Scientist: The target is a DUF4873 domain-containing protein from Micromonosporaceae, possibly just one domain: MRLETEHGTFEVQARMLGRVEPVDGRYHWDGRIEPDERIAALVRSGARQARLDGVAVRLTEVDPWGGVLVRGTRP

The starting design is a 94-residue minibinder: SRREELIRELLRLFRRMVDRFPEGEQEAFRKFFRAMMEILKALKKGNRKKVRKALKEFRKVLKKFAKKYPEVKEYLIEIYMVMIMLIDLYEDDD

Here is the predicted structure of the unmutated complex.
Amino acid sequence: MRLETEHGTFEVQARMLGRVEPVDGRYHWDGRIEPDERIAALVRSGARQARLDGVAVRLTEVDPWGGVLVRGTRP
Amino acid sequence: SRREELIRELLRLFRRMVDRFPEGEQEAFRKFFRAMMEILKALKKGNRKKVRKALKEFRKVLKKFAKKYPEVKEYLIEIYMVMIMLIDLYEDDD
């Protein structure tokens, strides 16, 4: 998958948990970018806004194994 | 409710993970379960400082269990993701 950030574009492996209509009436995506030190370093330095295959996402945190958690709020 | 659904999913993942082990080895996961429950207790009290402290400890427990039991690492990853979703849901409601 193609991750576009303010510091560059990267090819990554990611899994999305699919789309579920939430209580707040919005579509949410939750996912995980598999461990990649390039992405983890960006998130630790404060990067949060990105696009994953053209979809706006938020990089939320680095997990205990170096993966990066991702959240989308709108299709 | 969405909170209840996430709590059920968390417990389902934990049970499925533990069921991969013989009954005599399941005792090792008692510490893991207690660490999970500490986060849930802190969330219900609305104490954000305790949530962050319990989460930091849970991250350590997760890393330790992934090393000791590499065969359940995918369950541990999913449990962490669901826990973060649950924490975020509680914080958004406050």
């Amino acid at each position: 998958m193609r991750l576009e950030t303010e510091h560059g574009t990267f090819e990554v492996q990611a899994r999305m948990l699919g789309r579920v209509e939430p209580v707040d009436g919005r579509y949410h995506w939750d996912g995980r970018i598999e461990p990649d030190e390039r992405i983890a370093a960006l998130v630790r330095s404060g990067a949060r806004q990105a696009r994953l295959d053209g979809v706006a996402v938020r990089l939320t945190e680095v997990d205990p194994w170096g993966g990066v958690l991702v959240r989308g709020t709108r299709p | 409710s969405r909170r209840e659904e996430l709590i059920r999913e968390l417990l389902r993942l934990f049970r499925r993970m533990v069921d991969r082990f013989p009954e005599g080895e399941q005792e090792a996961f008692r510490k893991f379960f207690r660490a999970m429950m500490e986060i849930l207790k802190a969330l219900k009290k609305g104490n954000r400082k305790k949530v962050r402290k319990a989460l930091k400890e849970f991250r350590k427990v997760l890393k330790k269990f992934a090393k000791k039991y590499p065969e359940v690492k995918e369950y541990l990853i999913e449990i962490y993701m669901v826990m973060i979703m649950l924490i975020d849901l509680y914080e958004d409601d406050d």

Where do they meet?

Colleague: Binder helices 3 and 4 cover target strands bearing charged residues, including D30, R32, E61 and R71, and a loop carrying P64 and W65. All structures and outcomes here are model predictions, so experiments might disagree.

Scientist: The first step is L55K/I84V. Binder L55 has no stable contact, while I84 rests against target E61 and L69.

Colleague: Predicted affinity is higher, making this the template, our best design so far. K55 forms a salt bridge with E61, and V84 still touches L69. The added charge pair may help, though either replacement could be responsible.

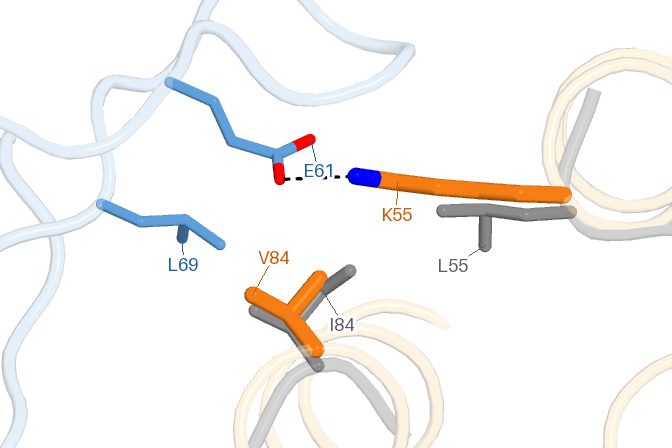
L55K/I84V beside target E61 and L69, with old side chains gray, new ones orange and target residues blue. Each close-up shows one of several predicted models, with close polar atoms joined by dashes; the discussion ignores those that don't recur across predictions.

Scientist: What about R59Q/L62V? Binder R59 pairs with target E61, hydrogen-bonds to the target's V62 backbone and touches D63 and P64. Binder L62 lies against target W65.

Colleague: That gives lower predicted affinity. V62 on the binder retains W65, but Q59 only grazes E61, so losing arginine's bonds is the likelier cause.

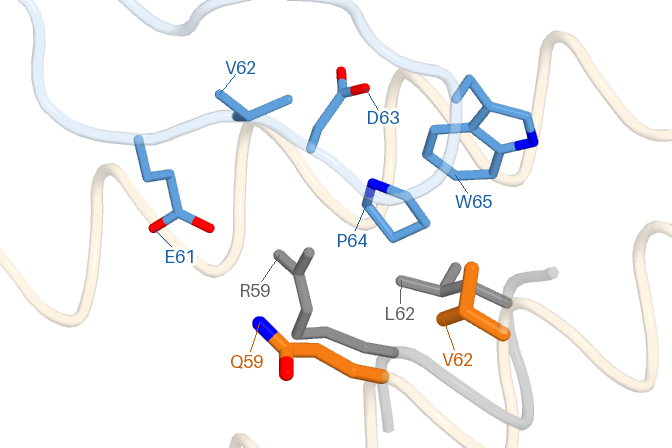
R59Q/L62V with target residues E61 through W65.

Scientist: And R59W/V84L, changing that arginine and the valine against target L69?

Colleague: Predicted affinity is much lower. The binder has no reliable placement, so contacts cannot explain it.

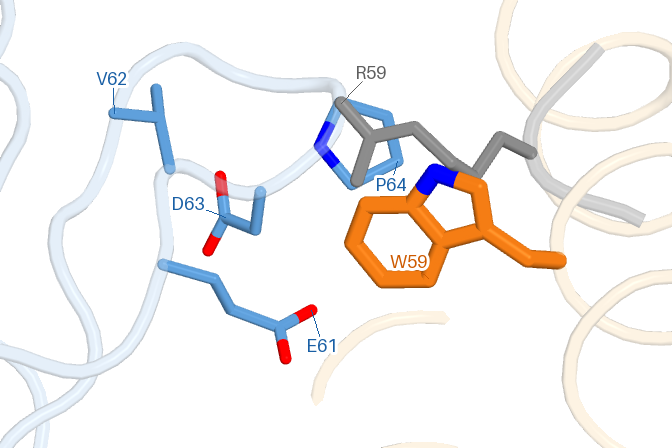
R59W near target residues E61 through P64.

Scientist: Next is R2M/L62R. Binder R2 brushes target E21, and L62 contacts W65.

Colleague: The affinity prediction is far lower. M2 meets target R19 and E21, and R62 meets P64 and W65, but binder K55 and R59 lose their salt bridges and R59 its backbone bond. Another positive charge nearby may unsettle them.

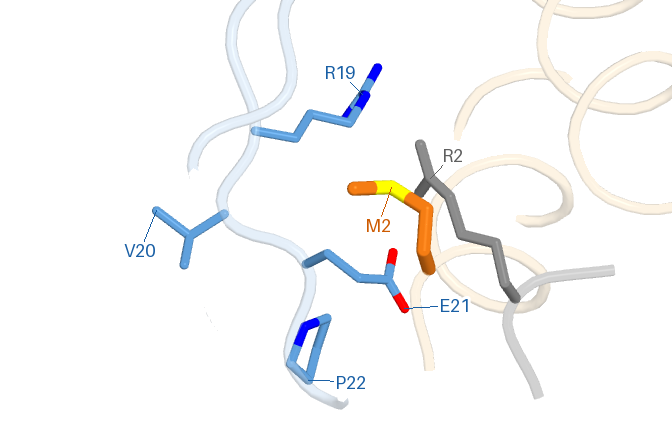
R2M beside target R19 and E21.

Scientist: How about R2N/E74D? Besides R2's faint contact, this involves binder E74's salt bridge to target R15.

Colleague: Predicted affinity is about the same, and the template stays. N2 still skims E21, while the shorter D74 loses the bridge, which therefore seems dispensable.

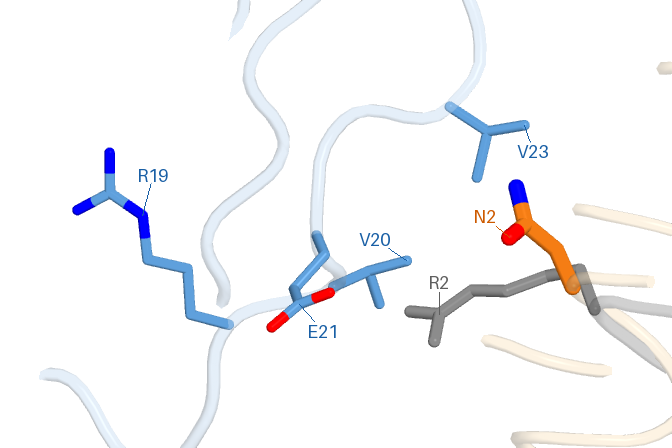
R2N near target R19 and E21.

Scientist: In L76F/I77D, both original residues touch target W65, and I77 also touches R32.

Colleague: The result is much lower predicted affinity. Both contacts with W65 persist and D77 pairs with R32, but binder K73, E74 and M81 lose contacts. Extra bulk at 76 or a partly buried charge at 77 could be costly.

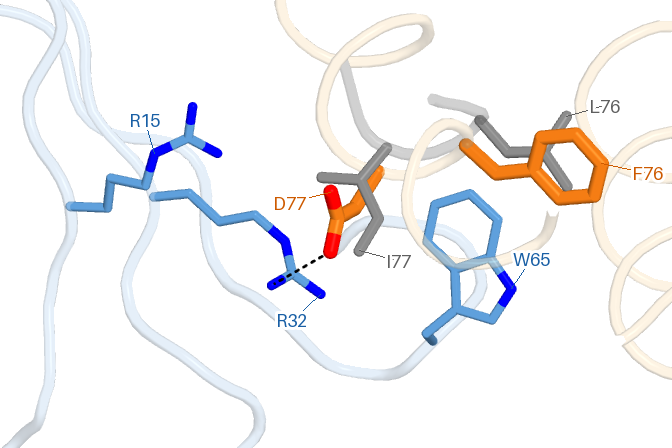
L76F/I77D with target R15, R32 and W65.

Scientist: Take R59T/L76W, replacing the arginine bonded to target E61 and a leucine against W65.

Colleague: Affinity is predicted to be lower. T59 hardly reaches target P64 and makes neither of arginine's bonds. W76 keeps W65 but binder A66 loses it, perhaps because the large ring displaces things.

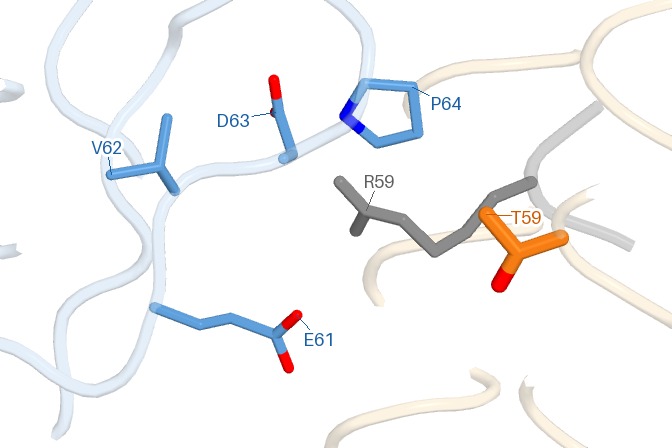
R59T alongside target residues E61 through P64.

Scientist: What does R59H/M85F do? It changes R59 again, plus the methionine lying on target D30.

Colleague: Here predicted affinity is lower. F85 covers target D30 and G31, and binder R2 gains a bridge to D30, but H59 retains only P64. Arginine's missing bonds probably outweigh the additions.

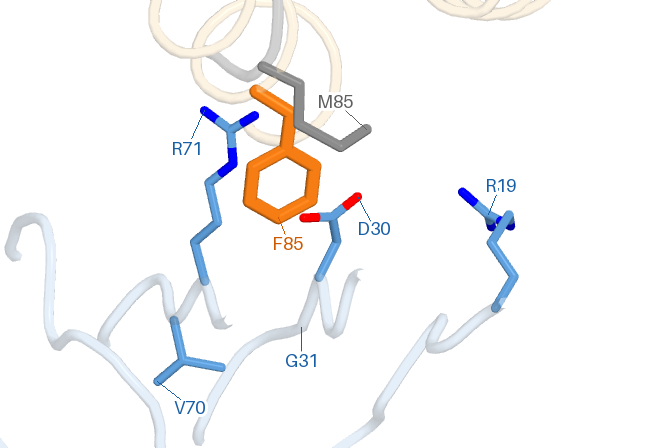
M85F near target D30, G31 and R71.

Scientist: Consider L76F/V84L, where the current residues touch target W65 and L69 respectively.

Colleague: It has far lower predicted affinity. Both contacts survive and L84 adds target E61, while binder K63 loses P64. That explains little, though crowding by larger side chains is plausible.

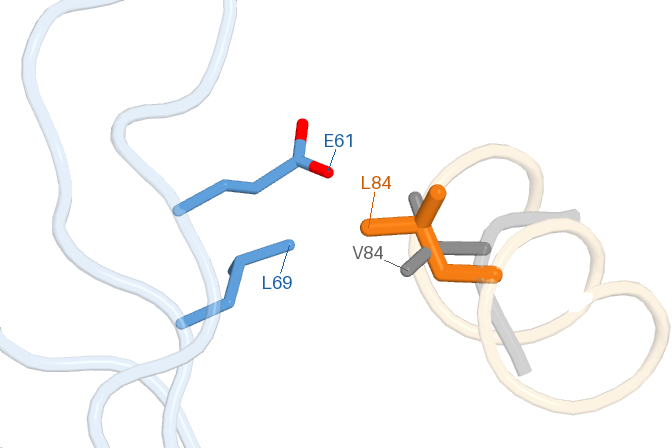
V84L with target E61 and L69.

Scientist: Now L76W/M85R, at the positions facing target W65 and D30?

Colleague: Predicted affinity is sharply lower. W76 stays on W65, and R85 bridges to D30 but approaches the target's positive R71. Either repulsion or tryptophan's bulk might be responsible.

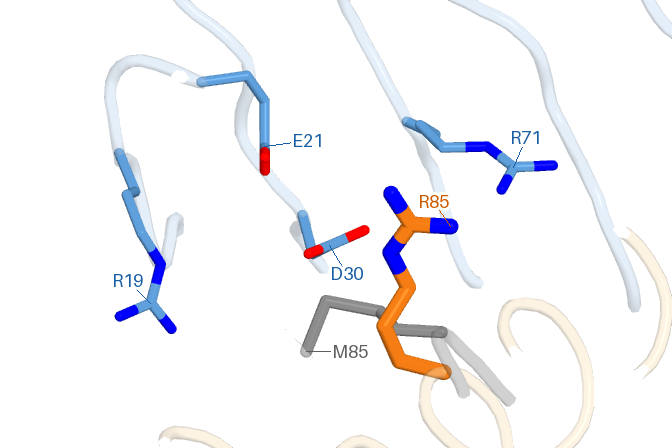
M85R among target R19, E21, D30 and R71.

Scientist: Then comes M81S/M85R. Binder M81 rests on target G31 and R32, and M85 on D30.

Colleague: With higher predicted affinity, this becomes the template. S81 sits lightly by target L17, D30 and L69. R85 bridges to both E21 and D30, although still near R71. Serine may give arginine room, and the previous loss now points more toward W76, but neither replacement appears alone.

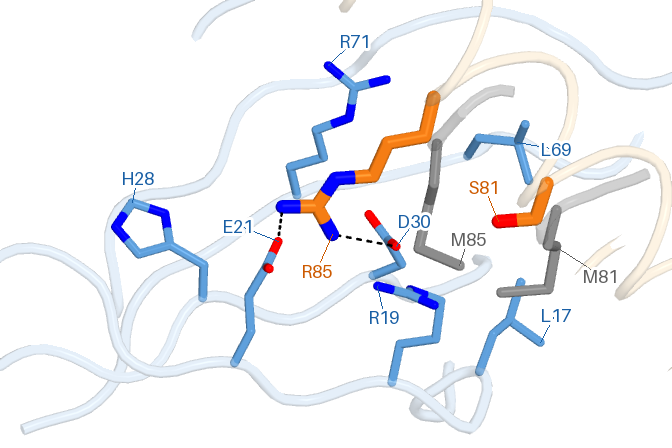
M81S/M85R with target L17, E21, D30, L69 and R71.

Scientist: What of I77L/R85K? Binder I77 now touches target L17, R32 and W65, and R85 has those two bridges.

Colleague: Predicted affinity hardly changes, so neither carries forward. L77 keeps R32 and W65, and K85 keeps the D30 bridge. Preserving hydrophobicity at one position and positive charge at the other seems sufficient.

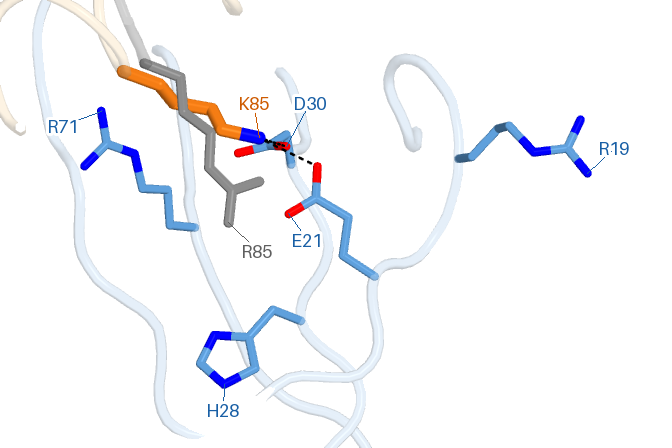
R85K near target E21, D30 and R71.

Scientist: I77S/D88Q changes that isoleucine and the aspartate paired with target R71.

Colleague: Much lower affinity is predicted. S77 hydrogen-bonds to R32 and touches W65, while Q88 makes only glancing contacts. Binder D92 picks up R71, but R85 loses E21. Reduced nonpolar coverage at 77 may matter, as may the lost charge at 88.

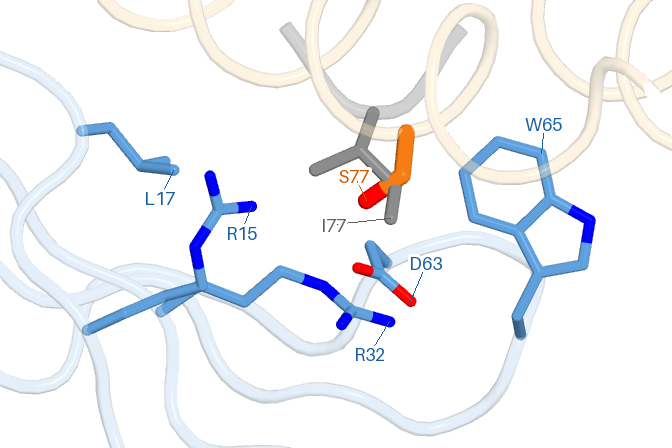
I77S with target L17, R32 and W65.

Scientist: And K63A/D88E? Binder K63 leans on target P64, and D88 bridges to R71.

Colleague: The template remains, as predicted affinity is similar. A63 merely brushes target W65, and E88 pairs with target R58 and R71. Apparently either acid serves, and the lysine is not essential.

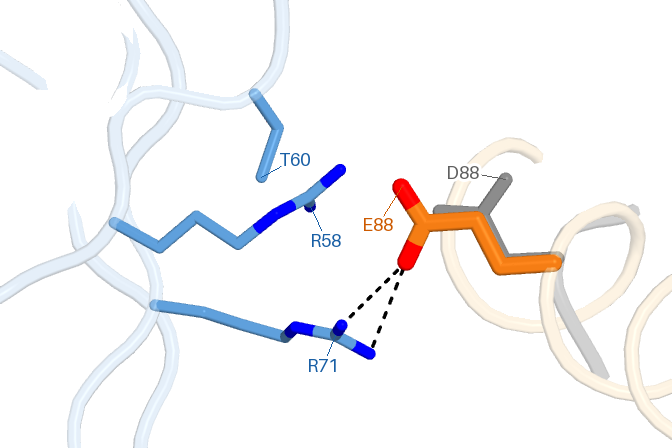
D88E beside target R58, T60 and R71.

Scientist: In R59F/Y80K, R59 changes along with binder Y80, which hydrogen-bonds to target E61 and contacts D63, P64 and L69.

Colleague: Predicted affinity is far lower, and the complex has no dependable arrangement. Removing two well-connected residues is a likely reason, though their shares are unknown.

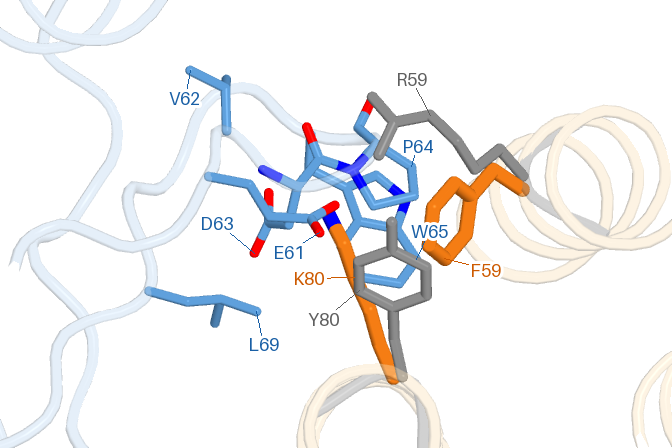
R59F/Y80K laid onto the earlier design's pose, with target E61, P64, W65 and L69.

Scientist: How does E9I/I77K fare? Binder E9 grazes target R19, and I77 touches L17, R32 and W65.

Colleague: Its predicted affinity is considerably lower. I9 also just grazes R19. K77 keeps R32 and W65 but puts its positive charge beside R32. Repulsion may add to this position's apparent dislike of polar residues.

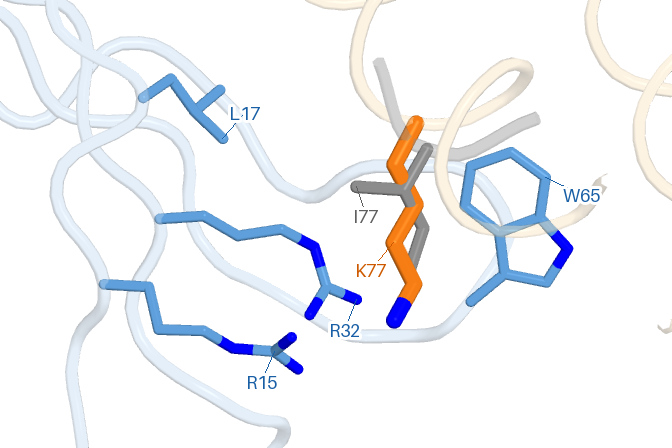
I77K with target L17, R32 and W65.

Scientist: What about K73H/S81A? Binder K73 lies against target W65, and S81 faintly contacts L17, D30 and L69.

Colleague: Predicted affinity is essentially unchanged, leaving the template in place. H73 keeps W65, and A81 brushes L17 and L69, suggesting serine's hydroxyl is unnecessary.

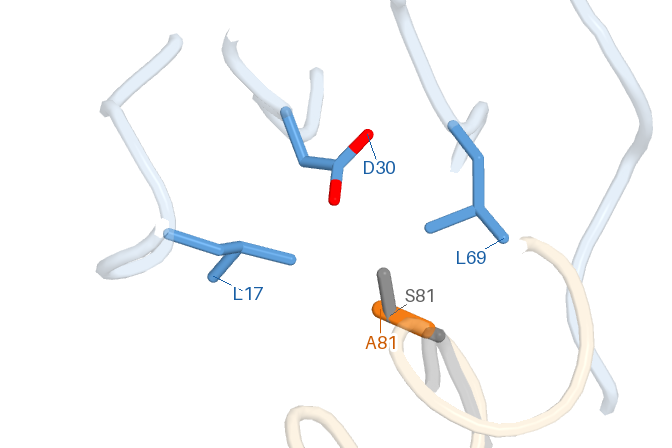
S81A near target L17, D30 and L69.

Scientist: Which design is best overall?

Colleague: The one carrying L55K/M81S/I84V/M85R, with much higher predicted affinity than the start and a confidently modelled interface: SRREELIRELLRLFRRMVDRFPEGEQEAFRKFFRAMMEILKALKKGNRKKVRKAKKEFRKVLKKFAKKYPEVKEYLIEIYSVMVRLIDLYEDDD

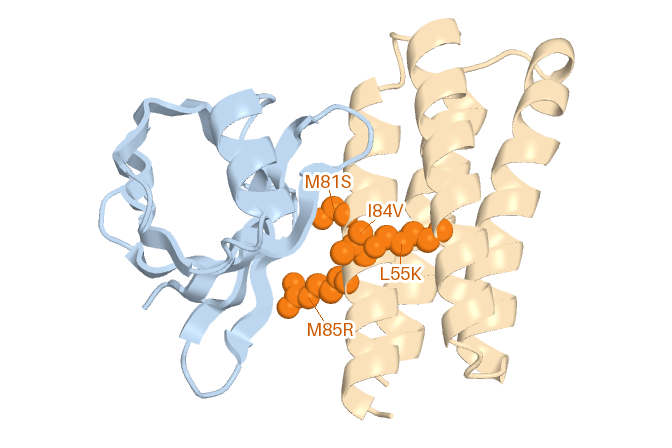
The final complex, with the target pale blue, the binder pale orange and changed side chains as orange spheres.

Scientist: So what does this target want from a binder?

Colleague: The predictions favor nonpolar contact around target P64 and W65, flanked by complementary charges. On the binder, that means leucines at 62 and 76, isoleucine or leucine at 77, and tyrosine at 80. Arginine at 59 and lysine at 55 face target E61. Arginine or lysine at 85 pairs with target D30, alongside a small residue at 81, and an acid at 88 meets target R71. Binder positions 2, 63, 73 and 74 look more tolerant.

The predictions argue against replacing R59 or placing aromatics at 76, polar or charged residues at 77, or leucine at 84. Because the replacements come in pairs, these recurring patterns are firmer than any conclusion from one step.